# Designing an antibody Fv against phosphoribosyl-ATP pyrophosphatase

The target enzyme, from Metallosphaera sedula: MTDVLEELSGIIAQRLREMPEGSYTASLAKKGKGYVARKVGEEAVEVVVASLSEGRERVVSETADLIYHLLVLLAMEGISLDEVRDELRRRMK

The starting antibody: VH: EVQLVESGGGLVQPGGSLRLSCAASGFTFSYYWMNWVRQAPGKGLEWVGQIETKASGYTTHYAESVKGRFTISRDDSKNSLYLQMNSLKTEDTAVYYCARQGNNFDELIVYWGQGTTVTVSS VL: DIVMTQTPLSLSVTPGQPASISCKSSQSLAHKYHGNAVNWVLQKPGQSPQRLIYEGTKRASGVPDRFSGSGSGTDFTLKISRVEAEDVGVYYCMQLLGFLTFGQGTKLEIK

In silico complex, binder last:
């Protein structure tokens, strides 16, 4: 794995299988898909707020938070990052 | 179960070299940043250095006290972490621990190995 | 580097009595998702460090409930409600926000 998003997706998948002590990803899974979906929405709003009223560092930070929670949601749905990449690639044609 | 087993410690003279290994099992080694931490006799714990994952190009970081003399590497196909120690000094005498550090998005927990002893003396 | 300052450096306790160890960091260790980026570890004589508390307040699996962690930001406390003979060793706080750094250690002895 040479891409940080692929690496993070692999870690997330492993955490969802193993549910180890101290894992934030495992704690999200325990709270359920609805909770994670709400976290995705919350972080998306934080990106908007950061873009409109905060600054570059905050936009980067909140975007990373959004991406992470989105990857957790996809993993809980059984959707690979490659499926999303393929859809994006299809639309670029 | 996470297991970390260090090896390669021993007695070496000042100016000598030694290579430590850490065999990892019970987790996907390639996903984790790995650390070396040492403890001189009768002293506290001291961070030695860290190696990141393939995604970052295996970036390494070192404590100032060892920079230029020690090199951290890893072989993900062998689930192994290494510490090459050159130009050893008596103050490098310590128990050396392999430590797994979790991803900040996911966990803030360190897993420890059993340690291997390095003695640098004439 | 984030400096961790631990007090006391030595503690002598009668069995059954409480003990308290303080740790102060040079900057906030608050984490958006994980409470605080602090572990407490115990190193028993001749052993590697073992995790007691993570995130500043949560007990690791298998750790007796007489151990508790509290605090936030820059100030953290480990408490042992009733010290037992098996609790002898050196206690360290450590931070995981930056490169790992450790308190000086607190040697706990039974008197």
């Amino acid at each position: 794995m040479t891409d940080v998003l692929e690496e993070l997706s692999g870690i997330i998948a492993q955490r969802l299988r193993e549910m180890p002590e101290g894992s934030y990803t495992a704690s999200l899974a325990k709270k359920g898909k609805g909770y994670v979906a709400r976290k995705v929405g919350e972080e998306a709003v934080e990106v908007v707020v950061a873009s409109l009223s905060e600054g570059r560092e905050r936009v980067v930070s909140e975007t990373a938070d959004l991406i992470y929670h989105l990857l957790v949601l996809l993993a809980m749905e059984g959707i690979s990052l490659d499926e999303v990449r393929d859809e994006l690639r299809r639309r670029m044609k | 179960e996470v297991q970390l087993v260090e090896s390669g410690g021993g007695l070496v003279q000042p100016g000598g070299s030694l290579r430590l290994s850490c065999a990892a099992s019970g987790f996907t080694f390639s996903y984790y940043w790995m650390n070396w931490v040492r403890q001189a006799p009768g002293k506290g714990l001291e961070w030695v250095g860290q190696i990141e994952t393939k995604a970052s190009g295996y970036t390494t970081h070192y404590a100032e006290s060892v920079k230029g003399r020690f090199t951290i590497s890893r072989d993900d196909s062998k689930n192994s972490l290494y510490l090459q120690m050159n130009s050893l000094k008596t103050e490098d005498t310590a128990v050396y621990y392999c430590a797994r550090q979790g991803n900040n998005f996911d966990e803030l927990i360190v897993y420890w190995g059993q340690g291997t002893t390095v003695t640098v003396s004439s | 580097d984030i400096v961790m300052t631990q007090t006391p450096l030595s503690l002598s306790v009668t069995p059954g009595q409480p003990a308290s160890i303080s740790c102060k960091s040079s900057q906030s260790l608050a984490h958006k998702y994980h409470g605080n980026a602090v572990n407490w570890v115990l190193q028993k004589p001749g052993q590697s460090p073992q995790r007691l508390i993570y995130e500043g307040t949560k007990r690791a699996s298998g750790v007796p409930d007489r151990f508790s962690g509290s605090g936030s930001g820059t100030d953290f406390t480990l408490k042992i409600s009733r010290v037992e003979a098996e609790d002898v060793g050196v206690y360290y706080c450590m931070q995981l926000l930056g490169f790992l750094t450790f308190g000086q250690g607190t040697k706990l002895e039974i008197k």

The site spans the target's helical stretch from V4 to R15, the E21–S23 loop, and further helical residues including Y24, T25, E62, D65, Y68 and H69. Antibody residues are marked heavy or light and numbered sequentially along each chain. All structures and binding effects here are computed, and confirming them would take experiments.

## 1. Heavy N103→P

Problem: Heavy N103, in CDR-H3, only grazes target L8 and I11. What does proline do here?

Solution: It is predicted to stabilize the complex, and this design becomes the baseline. Proline rests against target R15, and its ring may also restrain the loop in a useful shape.

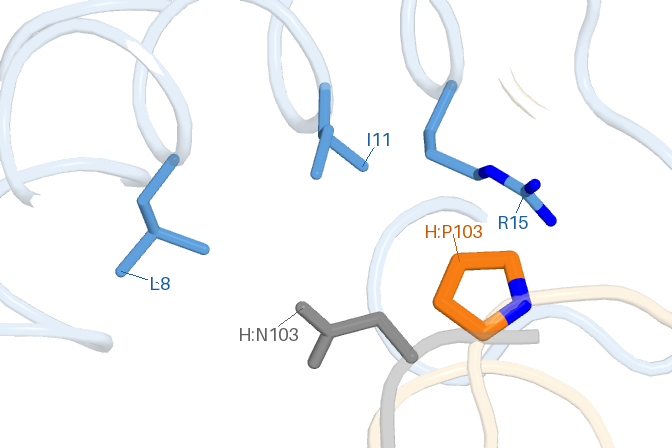
Heavy N103→P, with the old side chain gray, the new one orange, and target L8, I11 and R15 blue. Throughout, dashed lines are the polar contacts of just the one model drawn; only those that persist from model to model count as bonds in the text.

## 2. Heavy Y31→W/T53→S/S56→N and light Y33→F

Problem: Heavy Y31 lies on target G10, I11 and Q14, while heavy T53 and S56 lack steady contacts. Light Y33 touches target Y24 and H69 and hydrogen-bonds to D65. How do these four mutations fare together?

Solution: They are expected to help, and all enter the baseline. Heavy W31 covers the same residues, perhaps more fully, while heavy S53 and N56 remain unengaged. Light F33 keeps its neighbours, trading the hydrogen bond for packing. This design alone cannot apportion credit.

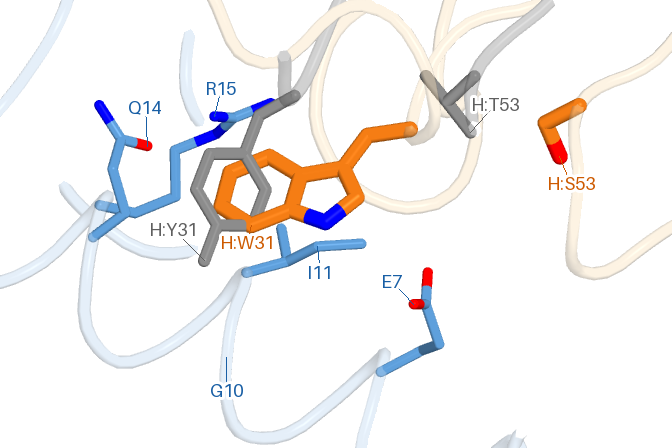
Heavy Y31→W/T53→S with target E7, G10, I11, Q14 and R15.

## 3. Heavy W33→Y

Problem: Heavy W33 makes no lasting contact with the target. Does a smaller ring matter?

Solution: Predicted binding is essentially unchanged, so the baseline stays. Tyrosine does not engage the target either.

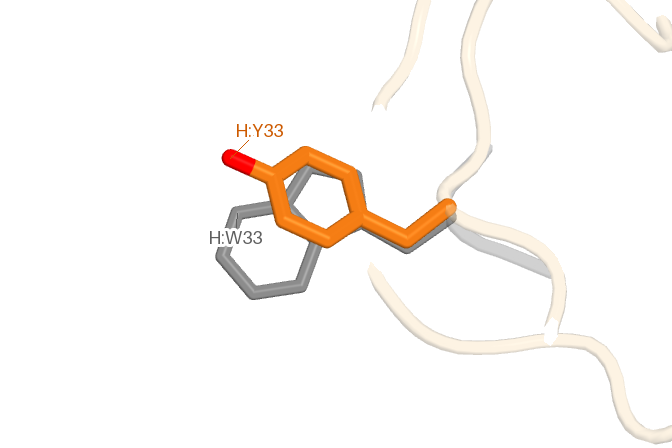
Heavy W33→Y, with no target residue near enough to draw.

## 4. Heavy S30→T

Problem: Heavy S30 has no steady partner on the target. What comes of adding a methyl group?

Solution: The expected effect is neutral, and serine stays. Threonine brushes target E7, probably too lightly to matter.

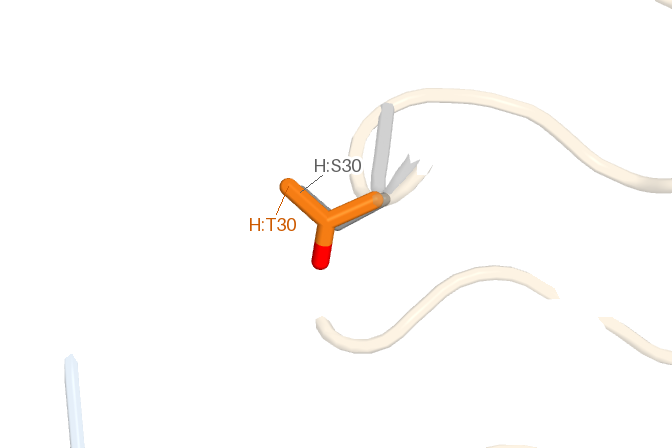
Heavy S30→T, with no target residue within drawing range.

## 5. Heavy D106→Q/E107→H and light K32→L/A60→H

Problem: Heavy D106 and E107 form salt bridges with target R15, and the former also hydrogen-bonds to target S23, Y24 and T25. Light K32 pairs with target D65, and light A60 skims target E21. What happens when all four change?

Solution: The set is predicted to destabilize the complex severely, and no reliable pose emerges. Removing three salt-bridging charges is a plausible cause, though the mutations cannot be separated.

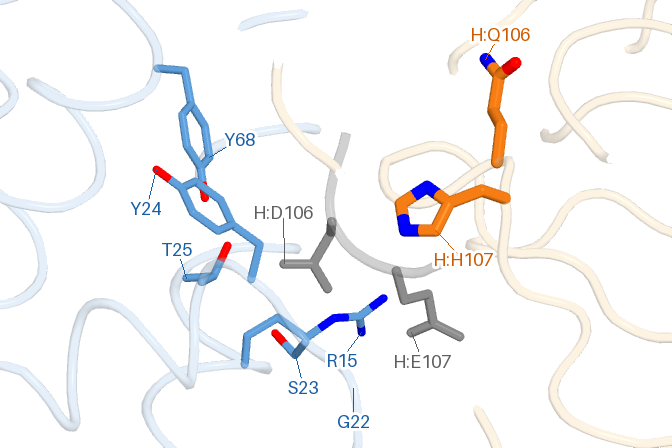
Heavy D106→Q/E107→H laid onto the baseline pose, near target R15, S23, Y24 and T25.

## 6. Heavy W31→R/F105→I and light K32→Y/Y54→S

Problem: Heavy W31 covers target G10, I11 and Q14, and heavy F105 sits among target L8, I11 and Y68. Light K32 bridges to target D65, and light Y54 lies against target E21 and G22. How does the site take these replacements?

Solution: They are expected to hurt badly, leaving the antibody's placement uncertain. Losing three aromatic side chains and a salt bridge may be responsible.

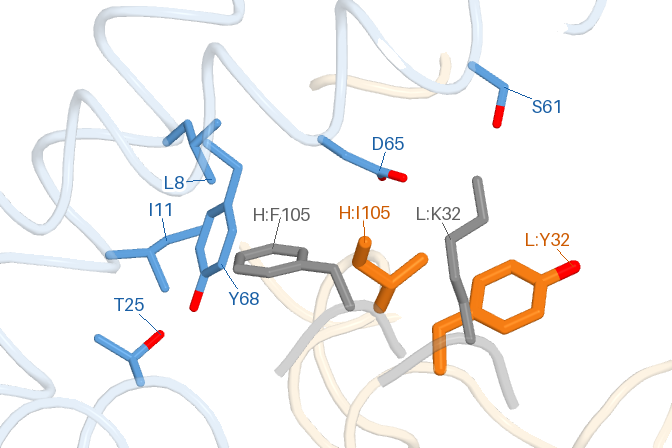
Light K32→Y and heavy F105→I laid onto the baseline pose, near target L8, I11, D65 and Y68.

## 7. Heavy W31→Q/K54→H/A55→K and light H34→W

Problem: Heavy W31 lies over target G10, I11 and Q14, heavy K54 hydrogen-bonds to target T2, and heavy A55 grazes target E7. Light H34 meets target Y24. What does this combination do?

Solution: A large destabilization is predicted. Without a trustworthy pose, contacts cannot show which mutation is responsible.

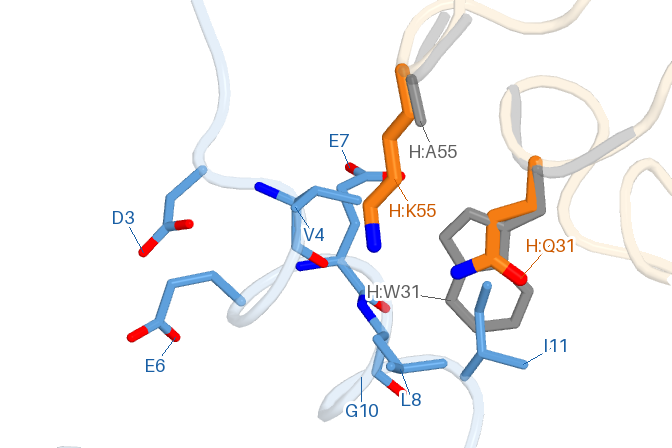
Heavy W31→Q/A55→K laid onto the baseline pose, near target V4, E7, G10 and I11.

## 8. Light K32→M

Problem: Light K32 forms a salt bridge with target D65 but sits near the like charge of target R58. How does uncharged methionine compare?

Solution: It is expected to hurt. Methionine only brushes target S61 and D65; light F33 gains target Y68, while light Y54 loses target E21. The salt bridge seems to outweigh any repulsion.

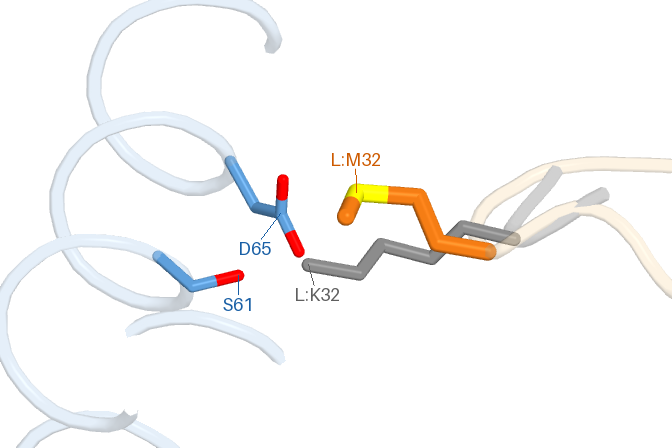
Light K32→M beside target S61 and D65.

## 9. Heavy P103→H

Problem: In the current baseline, heavy P103 touches target I11 and R15 only lightly. What does a larger histidine bring?

Solution: The mutation is predicted to destabilize the complex. Histidine presses against target I11, but light Y54 and S61 lose their contacts with target E21. Since proline also outdoes asparagine, loop shape may matter more here than direct contact.

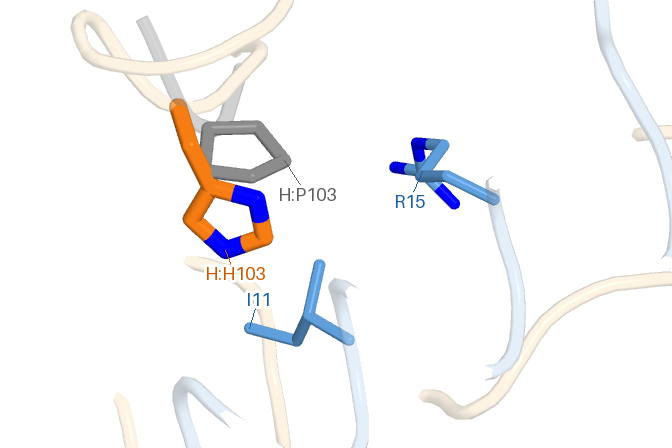
Heavy P103→H beside target I11 and R15.

## 10. Heavy W31→F

Problem: Heavy W31 spans target G10, I11 and Q14. Can a single ring do the same job?

Solution: Phenylalanine is expected to hurt. It keeps target I11 and Q14 but misses G10. Glycine leaves a shallow hollow on a helix, which the broader indole probably covers better.

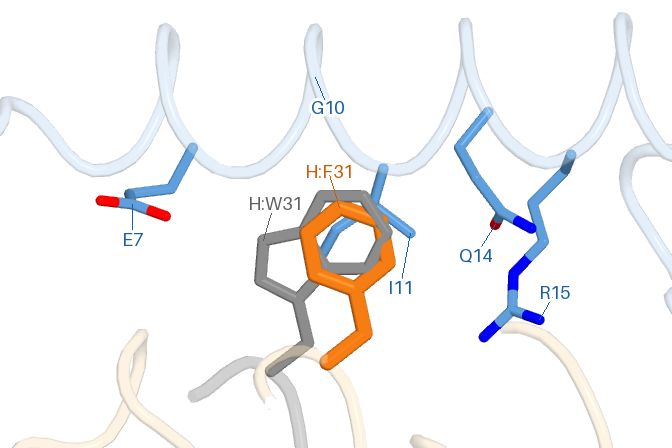
Heavy W31→F with target G10, I11 and Q14.

## 11. Heavy E107→R and light F33→M/Y54→F/S61→P

Problem: Heavy E107 pairs with target R15, and light F33 contacts target Y24, D65 and H69. Light Y54 meets target E21 and G22, while the light S61 backbone hydrogen-bonds to target E21. What follows from changing them together?

Solution: The complex is predicted to be much less stable, with no dependable pose. Arginine could repel target R15, and proline lacks a backbone hydrogen to donate, but neither effect is isolated.

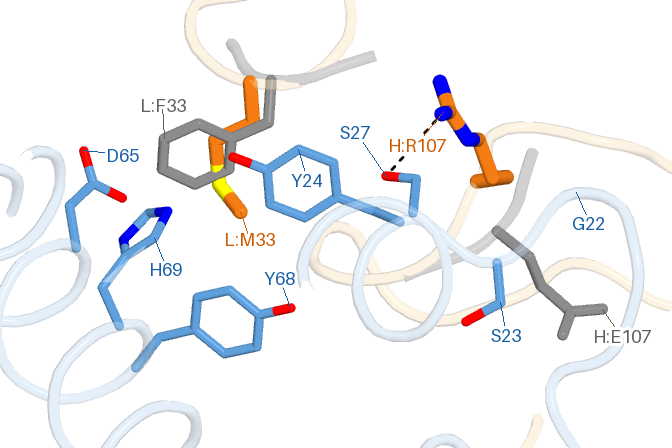
Light F33→M and heavy E107→R with target G22, S23, Y24, D65 and H69.

## 12. Light F33→P

Problem: Light F33 rests on target Y24, D65 and H69. Does this position need an aromatic ring?

Solution: Apparently not: predicted stability is about level, and the baseline stands. Proline contacts target Y24 and Y68, perhaps offsetting the lost packing, although light Y54 loses target E21.

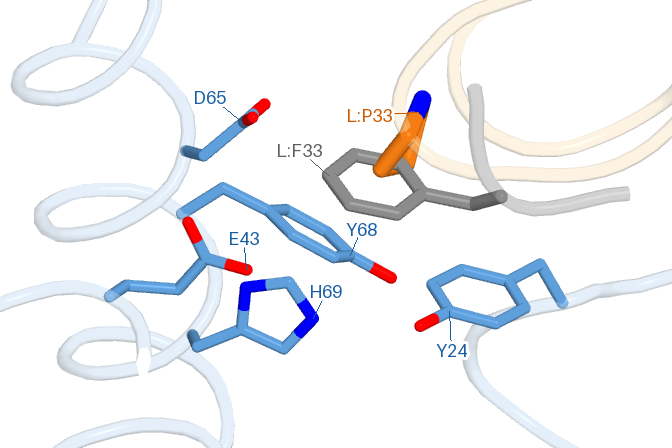
Light F33→P among target Y24, D65, Y68 and H69.

## 13. Heavy W31→Y

Problem: Heavy W31 covers target G10, I11 and Q14. What if the original tyrosine returns?

Solution: The reversal is expected to hurt. Tyrosine now reaches only target I11 and Q14, though heavy Y32 and P103 gain packing against target R15. This single change suggests that tryptophan contributes to the gain in design 2.

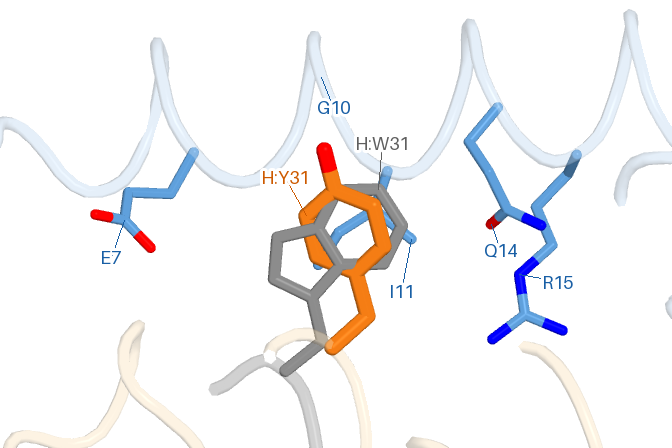
Heavy W31→Y with target G10, I11, Q14 and R15.

## 14. Heavy W31→L

Problem: Can hydrophobic leucine stand in for heavy W31 against target G10, I11 and Q14?

Solution: Leucine is predicted to destabilize the complex. It retains only target Q14, while heavy P103 settles against target R15. Hydrophobicity without a broad face appears insufficient.

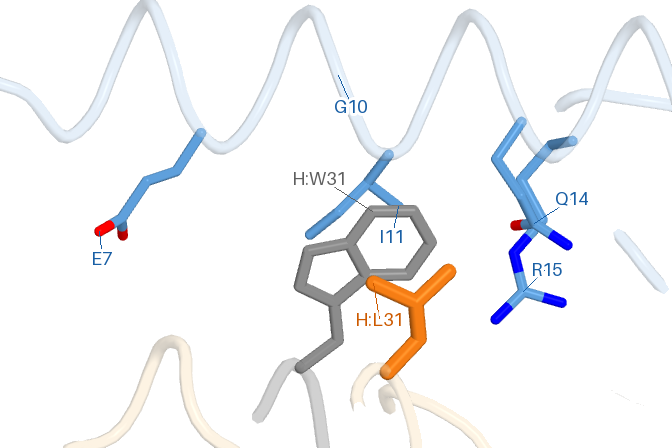
Heavy W31→L facing target G10, I11 and Q14.

## 15. Heavy A55→V

Problem: Heavy A55, in CDR-H2, scarcely reaches target E7. How does a branched side chain fare?

Solution: Valine is expected to help and joins the baseline. It nestles against target V4 and E7, likely burying more nonpolar surface at the site's edge.

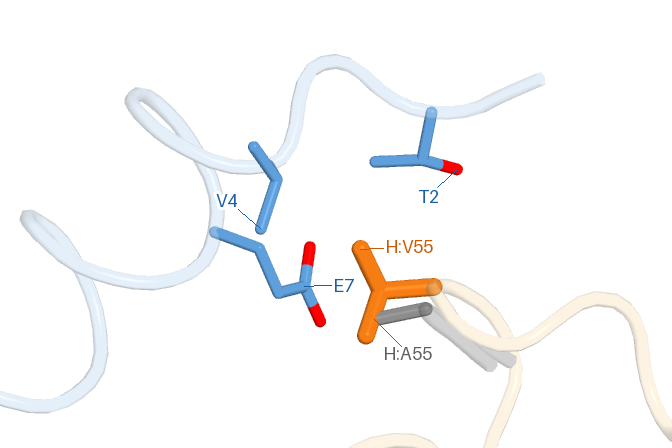
Heavy A55→V near target T2, V4 and E7.

## 16. Heavy W31→S

Problem: Heavy W31 now lies across target E7, G10, I11 and Q14 and hydrogen-bonds to that glutamate. What does small, polar serine do?

Solution: It is predicted to destabilize the complex strongly. Serine hydrogen-bonds to target Q14 and R15, and other contacts appear, including a salt bridge from light R51 to target E21. However, the indole's packing disappears and heavy V55 loses target V4, losses that presumably outweigh the gains.

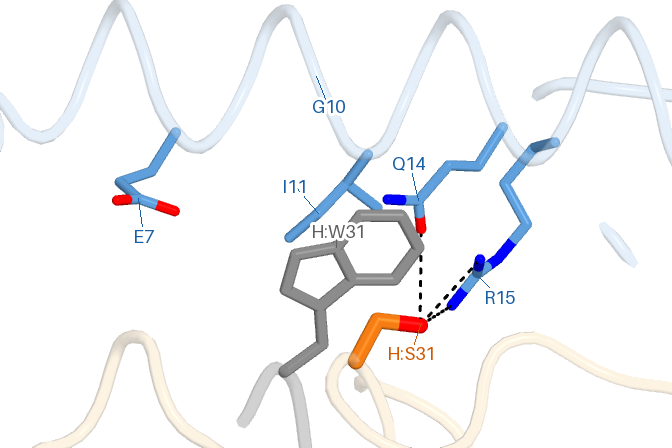
Heavy W31→S with target E7, G10, I11, Q14 and R15.

## What this target wants

Design 15 is the best overall, with predicted binding far better than the start. It carries heavy Y31→W/T53→S/A55→V/S56→N/N103→P and light Y33→F.

Its sequence: VH: EVQLVESGGGLVQPGGSLRLSCAASGFTFSWYWMNWVRQAPGKGLEWVGQIESKVNGYTTHYAESVKGRFTISRDDSKNSLYLQMNSLKTEDTAVYYCARQGPNFDELIVYWGQGTTVTVSS VL: DIVMTQTPLSLSVTPGQPASISCKSSQSLAHKFHGNAVNWVLQKPGQSPQRLIYEGTKRASGVPDRFSGSGSGTDFTLKISRVEAEDVGVYYCMQLLGFLTFGQGTKLEIK

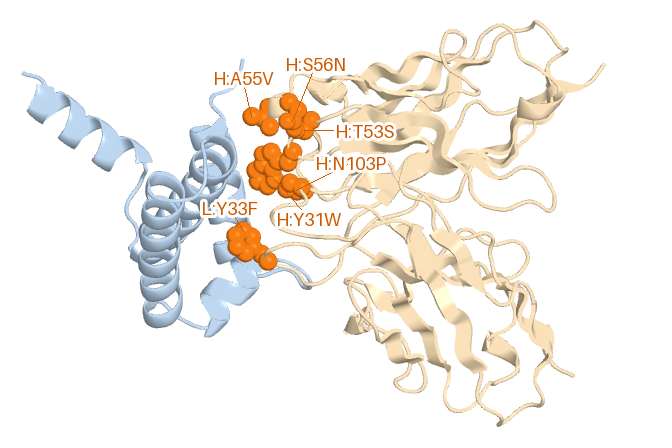
The final complex, with the target pale blue, the antibody pale orange and the changed side chains as orange spheres.

Along the target's first helix, the predictions favor broad packing: tryptophan at heavy 31 over target G10 and I11, and valine at heavy 55 against target V4. They also favor proline at heavy 103, and lysine at light 32 facing target E62 and D65.

Heavy F105 supplies hydrophobic contact, while acidic heavy D106 and E107 pair with target R15. These look worth keeping, though they are changed only in combinations. Heavy 30, heavy 33 and light 33 tolerate the single mutations tried. The predictions argue against shrinking heavy W31, neutralizing light K32, or replacing several salt-bridging and aromatic contacts at once.